Designing a minibinder against a TerB family tellurite resistance protein

Target, a TerB family tellurite resistance protein from Gammaproteobacteria: MSNWFDQLKSIVNRHEPAADDNALARAGAVVLLEMAAADDRFEAKELDMVQKAIEGAFGLDGPELEELMAEARSLREQAVSLHDFTRSLRTGLDRDQRDALVGWLWKVALADGHLDRFEEQLLRRLADLLGVPHEEFIRRKHLAAERP

Starting binder: SEVREILREFREAVEGGESMPKEEVLRKYEVIYEVLMRQIREKMGKKDAEWLMKAVDRNYRSMRRAARRKIGYVNMRELRHYAEFFEEIYNKLQ

Co-folded model of the target and the binder:
């Protein structure tokens, strides 16, 4: 067999995390930022809620969260559409996680205290692309409005 | 040691299909992580230590994301491969 170091290398290779471990978090961040965007400028309350949403939905914090936010802003600026991101989220998250993400999208949309028609239409479209049924979409709206 | 006790707890929880509170899981993995990082620095040459520390860090960060995504409790079988990884590395450093 191999020497001690070769045995370490074998352990590391057998347990290597997926190469793009943050892909779902990036896709979620892009979608959340799109909900928060006004003229590519973000209100502080909405940006704070986006950060909370990424922490809650994807488990990132600290420097990793800051780096992800910067990456997501860049990806969002370059994106032609949200379809690749929503497809990744639909296939990579289970149903409970997708329902929770819709809940976070509502919290972002409501963060500054009012909701315009464009934001609600965008959120409905995102929920459809994520495969979240209308009844759950409405339930999450009410939960977010109650300020949990 | 405390690390050996934690690893035994994790193995038994995995075998039994048990769940642990999320914050307890995160705290216990942090203990393991800190001990491993110290032992690697103490026991290995600089280049090899940096390589292994990066591998341990990648697995630790992946574990943290998986655990933090859960609500309240973590089914320990979902973290089985992290428990196995950290135990195998720990055993090699003893």
């Amino acid at each position: 067999m191999s020497n001690w170091f070769d045995q370490l290398k074998s352990i590391v290779n057998r347990h290597e995390p997926a190469a793009d471990d943050n892909a779902l978090a990036r896709a979620g961040a892009v979608v959340l930022l799109e909900m928060a965007a006004a003229d590519d400028r973000f209100e502080a309350k909405e940006l704070d809620m986006v950060q909370k949403a990424i922490e809650g939905a994807f488990g990132l914090d600290g420097p990793e969260l800051e780096e992800l936010m910067a990456e997501a802003r860049s990806l969002r600026e370059q994106a032609v559409s949200l379809h690749d991101f929503t497809r990744s989220l639909r296939t990579g998250l289970d149903r409970d996680q997708r329902d929770a993400l819709v809940g976070w999208l509502w919290k972002v949309a409501l963060a500054d205290g009012h909701l315009d028609r464009f934001e609600e239409q965008l959120l409905r479209r995102l929920a459809d692309l994520l495969g979240v049924p209308h009844e759950e979409f409405i339930r999450r709206k009410h939960l977010a409005a109650e300020r949990p | 040691s405390e690390v050996r006790e934690i690893l035994r707890e994790f193995r038994e929880a995995v075998e039994g299909g048990e769940s642990m509170p999320k914050e307890e899981v995160l705290r216990k993995y942090e203990v393991i992580y800190e001990v491993l990082m110290r032992q690697i620095r103490e026991k290995m040459g600089k280049k090899d230590a940096e390589w292994l520390m990066k591998a341990v860090d990648r697995n630790y960060r992946s574990m943290r994301r998986a655990a933090r995504r859960k609500i309240g409790y973590v089914n320990m079988r979902e973290l089985r491969h992290y428990a196995e990884f950290f135990e195998e590395i720990y055993n090699k450093l003893q």

All structures and binding outcomes here were computed, and none was measured.

For D48→W + L52→F + A55→T + R58→V, predicted binding was much lower than for the starting design, which remained the current lead. Binder D48, L52 and A55, on helix 3, had rested against target F5, L8 and V12 respectively, while binder R58 formed a salt bridge with target E16. The variant could not be placed reliably, perhaps because of crowding and the missing charge pair.

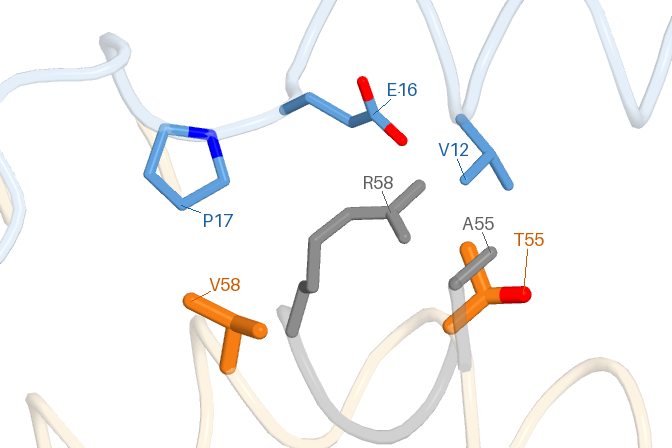
R58→V and A55→T near target V12, E16 and P17, with old side chains gray, new ones orange and target residues blue. In every panel, a dashed line is a polar contact in that particular model; a bond that most other predictions lack is treated as absent in the text.

The predicted outcome of S62→T + R65→L + L93→W was a large loss of binding. Binder S62 had hydrogen-bonded to target D21, R65 had paired with target D21 and E64, and L93 had touched target W4. Leucine could not keep those salt bridges, but without a dependable complex no single change could be blamed.

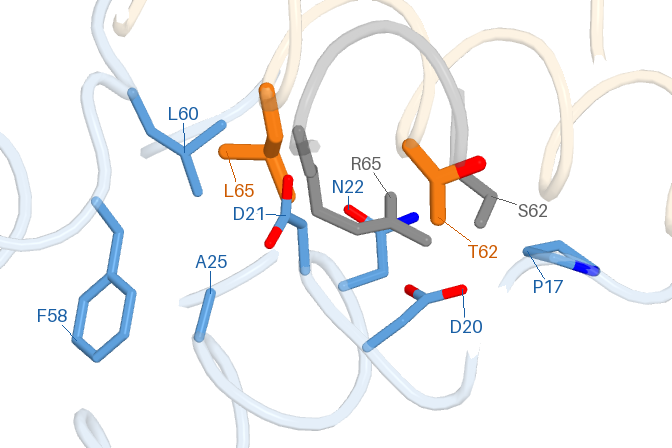
R65→L and S62→T beside target P17, D21, N22 and L60.

Our model suggested that F85→W hindered recognition of the target. The phenylalanine, on binder helix 4, had nestled against target I11, V12 and H15. The tryptophan variant had no well-defined binding mode, so I could only infer that the larger ring fitted poorly.

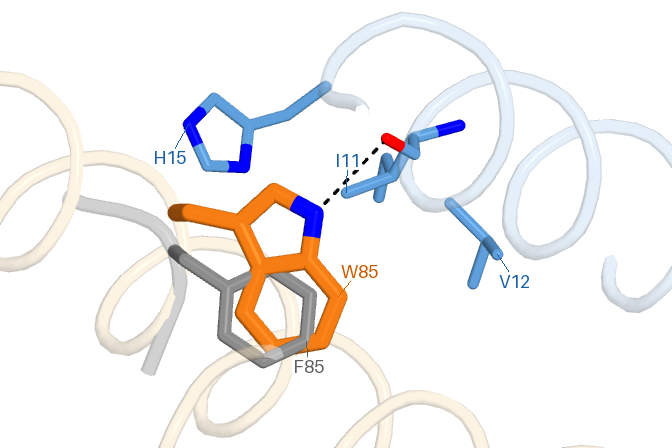
F85→W with target I11, V12 and H15.

For N59→I, predicted binding was higher, and this variant became the current lead. On binder helix 3, the asparagine had lain against target P17, whereas the isoleucine met target H15. A branched hydrocarbon probably offered the histidine ring a better packing surface than a polar amide could.

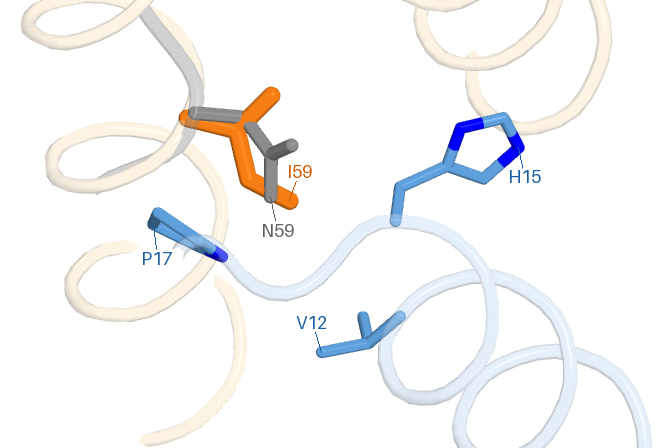
N59→I among target V12, H15 and P17.

The computed outcome of R69→M was a loss of binding, and the change was set aside. Like the arginine, this helix 3 methionine leaned on target F58, and it added packing and a backbone hydrogen bond with target Q97. Elsewhere, binder R61 gained a salt bridge to target E64, while binder R68 stopped packing against target D61. These contacts did not readily explain the loss.

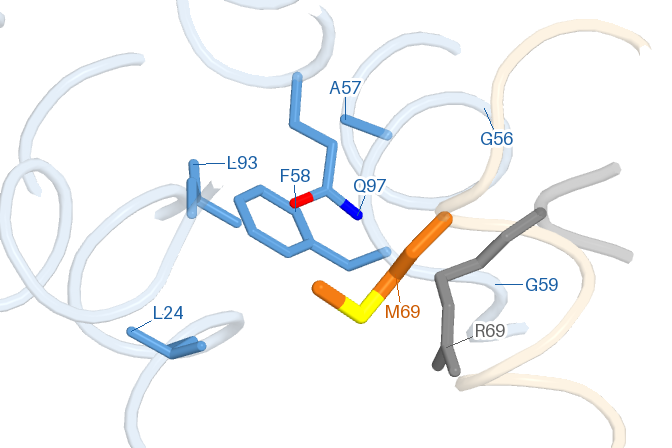
R69→M near target A57, F58 and Q97.

Modelling suggested that R58→I + R64→Q + R68→Y + K92→F severely hindered recognition. Binder R58 had paired with target E16, and R64 and R68 with target D61; K92 had contacted target W4, Q7, L8 and I11. No convincing complex emerged, plausibly because so much positive charge had been stripped from opposite the target's acidic residues.

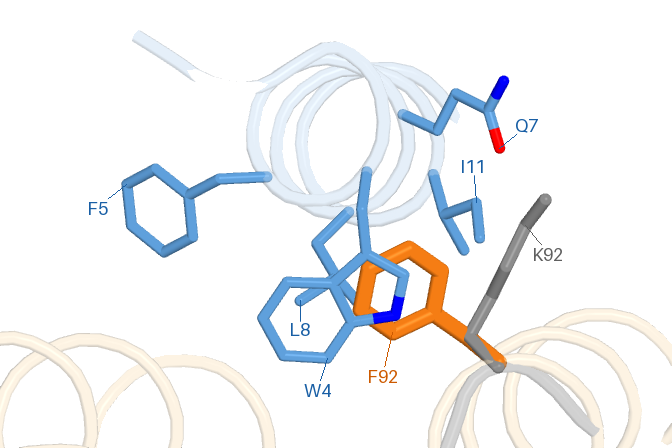
K92→F, overlaid on the earlier design's pose, with target W4, Q7, L8 and I11.

With A66→K + R69→M + K92→A, predicted binding was much higher, and all three changes entered the current lead. On binder helix 3, K66 reached target D21 in a salt bridge where alanine had made no lasting contact. M69 kept the packing against target F58 and added a backbone hydrogen bond to Q97. On helix 4, A92 retained the backbone bond to target W4 but gave up the lysine's side-chain contacts. Binder I59, S62 and I71 also gained contacts with target V12, D21 and D96 respectively. The new salt bridge was an attractive explanation, though it was not tested alone.

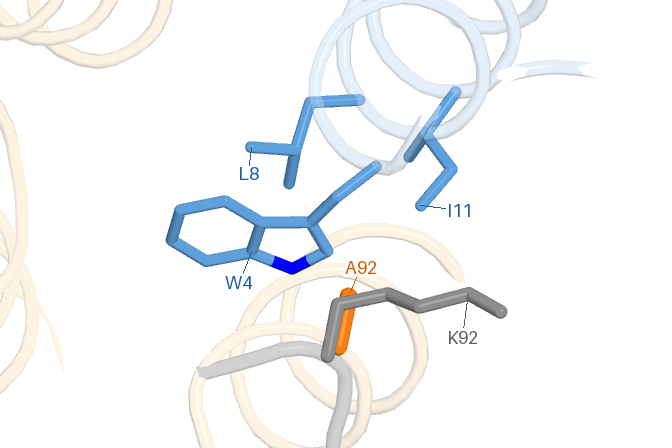
K92→A near target W4, L8 and I11, with the old binder overlaid on the new pose.

The predicted result of R58→M + R65→E + K70→Q + F85→V was a steep loss of binding. The binder gave up salt bridges to target E16, D21 and E64 and the ring that covered target I11 and H15; its K70 had only grazed target Q97. The variant's placement was uncertain, but a glutamate facing target D21 and E64 would likely have been repelled.

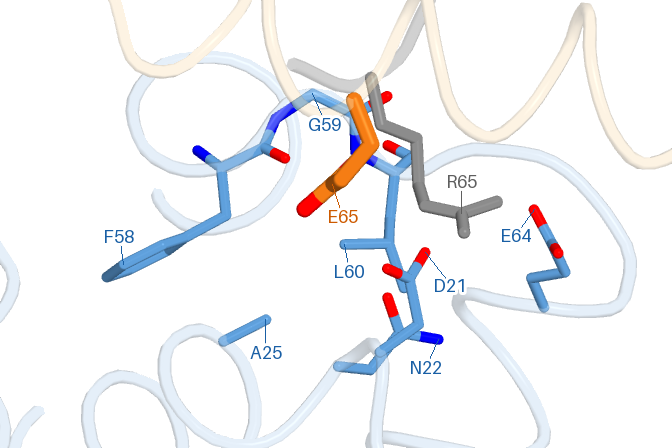
R65→E, superimposed on the earlier design's pose, beside target D21, N22 and E64.

Our model suggested that I71→K + E88→K + A92→R weakened recognition. Binder loop residue 71 left target D96 and Q97 and sat near target R140, while K88 faced target R14, formerly the glutamate's salt-bridge partner. Binder R92 picked up contacts with target Q7, L8 and I11, but K66 lost its bridge to target D21. Repulsion between like charges probably helped outweigh the added packing.

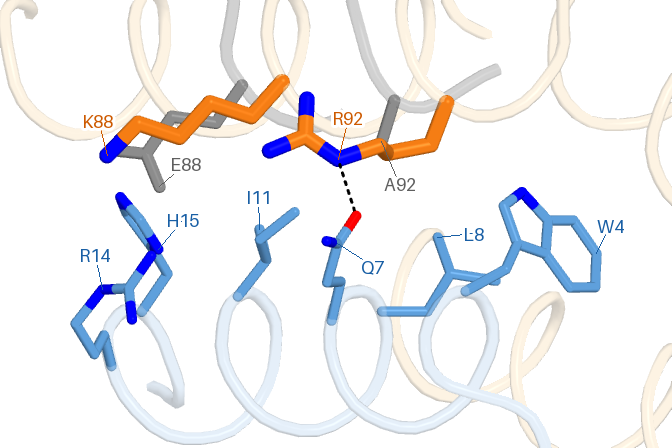
A92→R and E88→K alongside target Q7, L8, I11 and R14.

For I59→R + R68→A + E84→L + F85→M, computed binding was far lower. Binder I59 and F85 had together covered target I11, V12 and H15, R68 had held target G59 and D61, and E84 had merely brushed target H15. No trustworthy arrangement was found, perhaps because the hydrophobic and charged patches were disturbed at once.

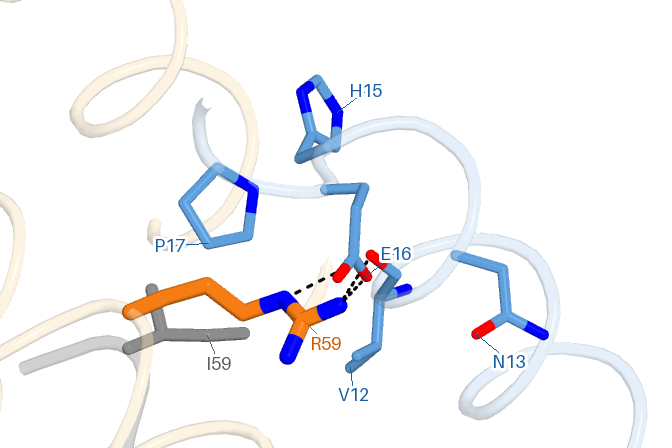
I59→R near target V12, H15 and E16.

The predicted outcome of D48→I + R65→N + Y82→F + Y90→F was a gain in binding, making this variant the current lead. Binder I48 lay against target W4 as well as F5, an aromatic surface that should suit isoleucine better than aspartate. N65 stayed against target G59 and L60 and hydrogen-bonded to E64, giving up the arginine's salt bridges, although binder K66 still paired with target D21. Binder positions 82 and 90 made no consistent contact before or after. The individual contributions could not be separated.

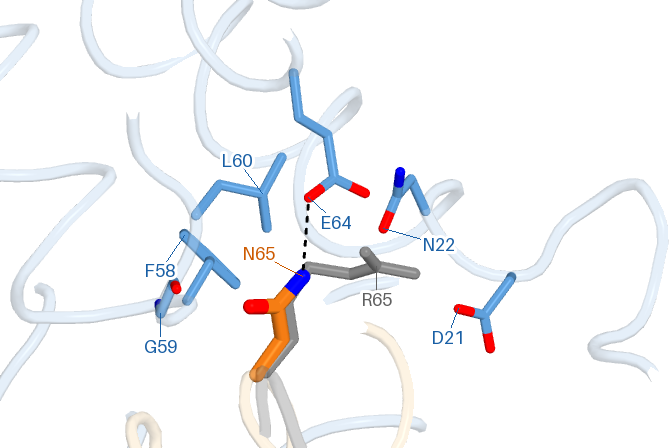
R65→N with target D21, G59, L60 and E64.

The model indicated that R58→F strongly hindered recognition. This single change removed the binder's salt bridge to target E16 and left no reliable docking. Every earlier variant with a nonpolar residue here had also fared badly, suggesting that the charge pair mattered.

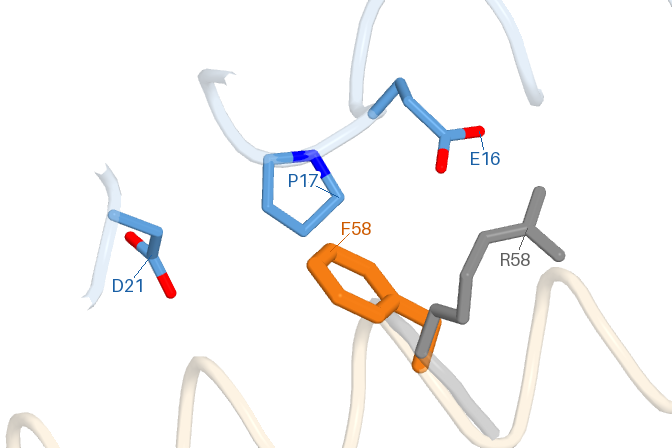
R58→F, placed on the earlier design's pose, near target E16, P17 and D21.

For M69→R, predicted binding was much lower. The binder's methionine had engaged target F58 and Q97, and with arginine restored the complex was poorly defined. Yet arginine had been the better residue earlier, so the preference apparently depended on context, possibly on the neighbouring changes at binder positions 65 and 66.

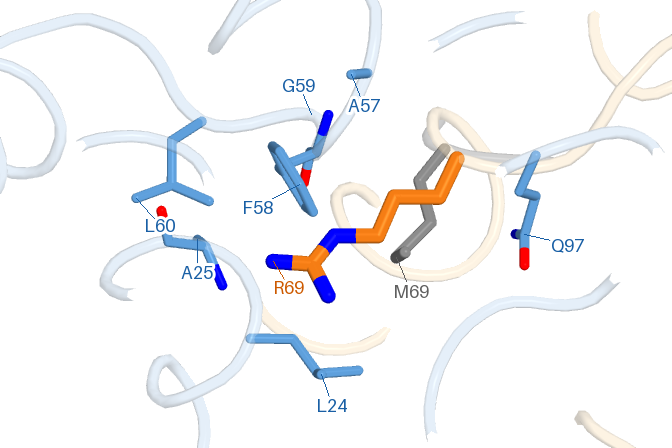
M69→R, overlaid on the earlier design's pose, with target A57, F58 and Q97.

The modelled outcome of M44→L + R64→Y + K66→R + K70→D was a large loss of binding. Binder M44 had touched target W4, while R64 and K66 had paired with target D61 and D21, and K70 had skimmed target Q97. Losing the bridge to D61 and adding an acid near an acidic surface may both have hurt, but there was no credible complex to check.

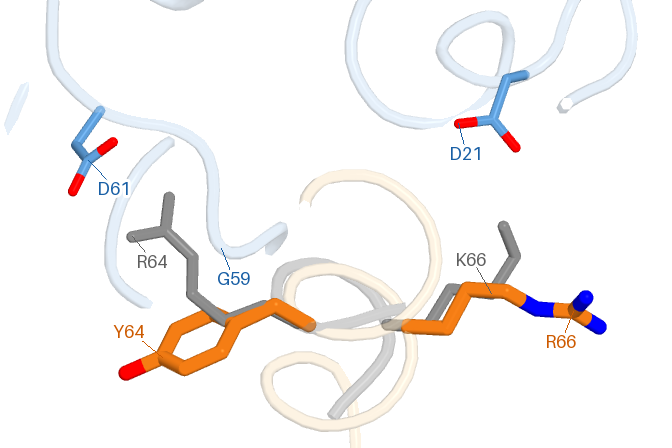
K66→R and R64→Y, set on the earlier design's pose, beside target D21, G59 and D61.

Our model suggested that W51→Y + S62→Y + I71→N greatly impaired recognition. Binder W51 had spanned target F5, L8, K9 and V12, S62 had fitted against target P17 and D21, and I71 had rested on target D96 and Q97. With the binding mode unresolved, reduced coverage at 51 and crowding at 62 remained guesses.

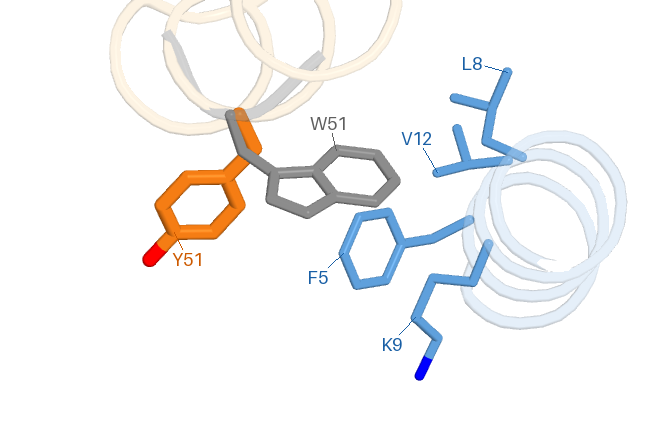
W51→Y, superimposed on the earlier design's pose, among target F5, L8, K9 and V12.

For N65→R + K66→A + M69→R, predicted binding was far lower. These reversions restored the salt bridges from binder R65 to target D21 and E64, but position 66 lost its own, and R69 lay on target A57 and F58 without bonding to Q97. Binder I71 also left target D96 and Q97, and I48 left target W4. The newer trio seemed to seat the binder better across the whole site.

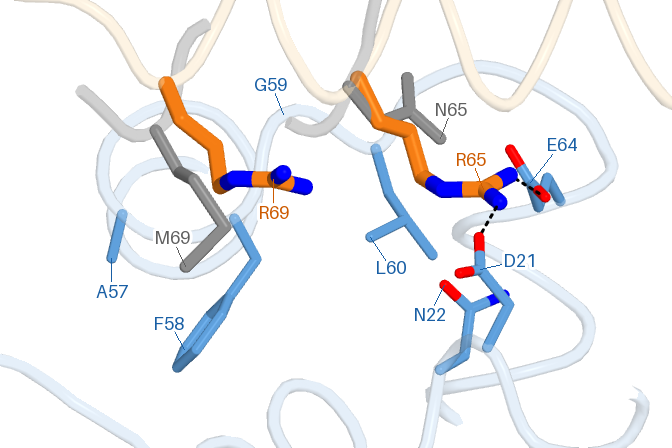
N65→R and M69→R near target D21, A57, F58 and E64.

The computed outcome of W51→L + R64→P + K66→E + A92→G was a heavy loss of binding. The binder lost its broad ring over target F5, L8, K9 and V12 and positive partners for target D61 and D21; A92 had made only marginal contact. No clear complex formed in the model, and proline and glycine may also have destabilized their helices.

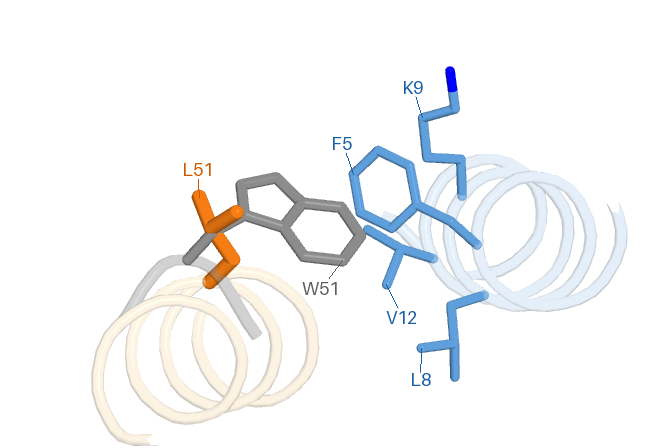
W51→L, placed on the earlier design's pose, with target F5, L8, K9 and V12.

The best design overall carried D48→I + N59→I + R65→N + A66→K + R69→M + Y82→F + Y90→F + K92→A. Its interface was confidently modelled, and it was predicted to bind far better than the start.

Its sequence: SEVREILREFREAVEGGESMPKEEVLRKYEVIYEVLMRQIREKMGKKIAEWLMKAVDRIYRSMRNKARMKIGYVNMRELRHFAEFFEEIFNALQ

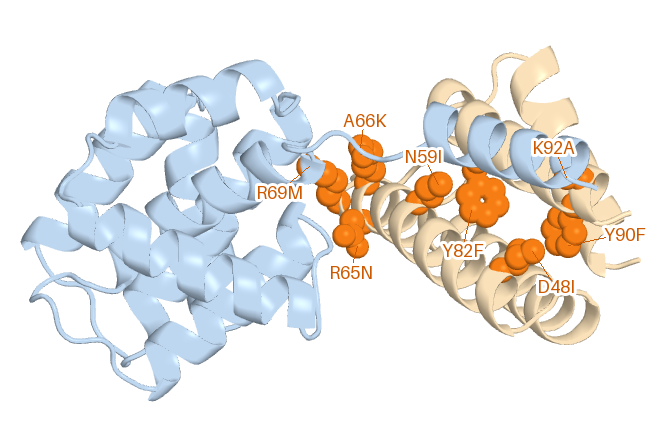
The whole final complex, with the target pale blue, the binder pale orange and side chains that differ from the start as orange spheres.

Taken together, the predictions favored a binder with a nonpolar patch and a basic one. Against the target helix bearing W4, F5, L8, I11, V12 and H15, they favored hydrophobic side chains: binder M44, I48, W51, L52, A55, I59, F85 and I89, edged by an acidic E88 facing target R14. Against the target's acids, they favored binder R58 for E16, K66 for D21, and R64 and R68 for D61, with the small polar S62 and N65 supplying hydrogen bonds. In that setting, binder M69 and I71 extended the packing to target F58, D96 and Q97, and alanine sufficed at 92.

The clearest things to avoid, from single changes, were phenylalanine at binder position 58, tryptophan at 85, and arginine at 69 in the final background. Combined changes argued, less directly, against placing like charges opposite each other, shrinking binder W51, enlarging S62 or putting helix breakers in the binding helices.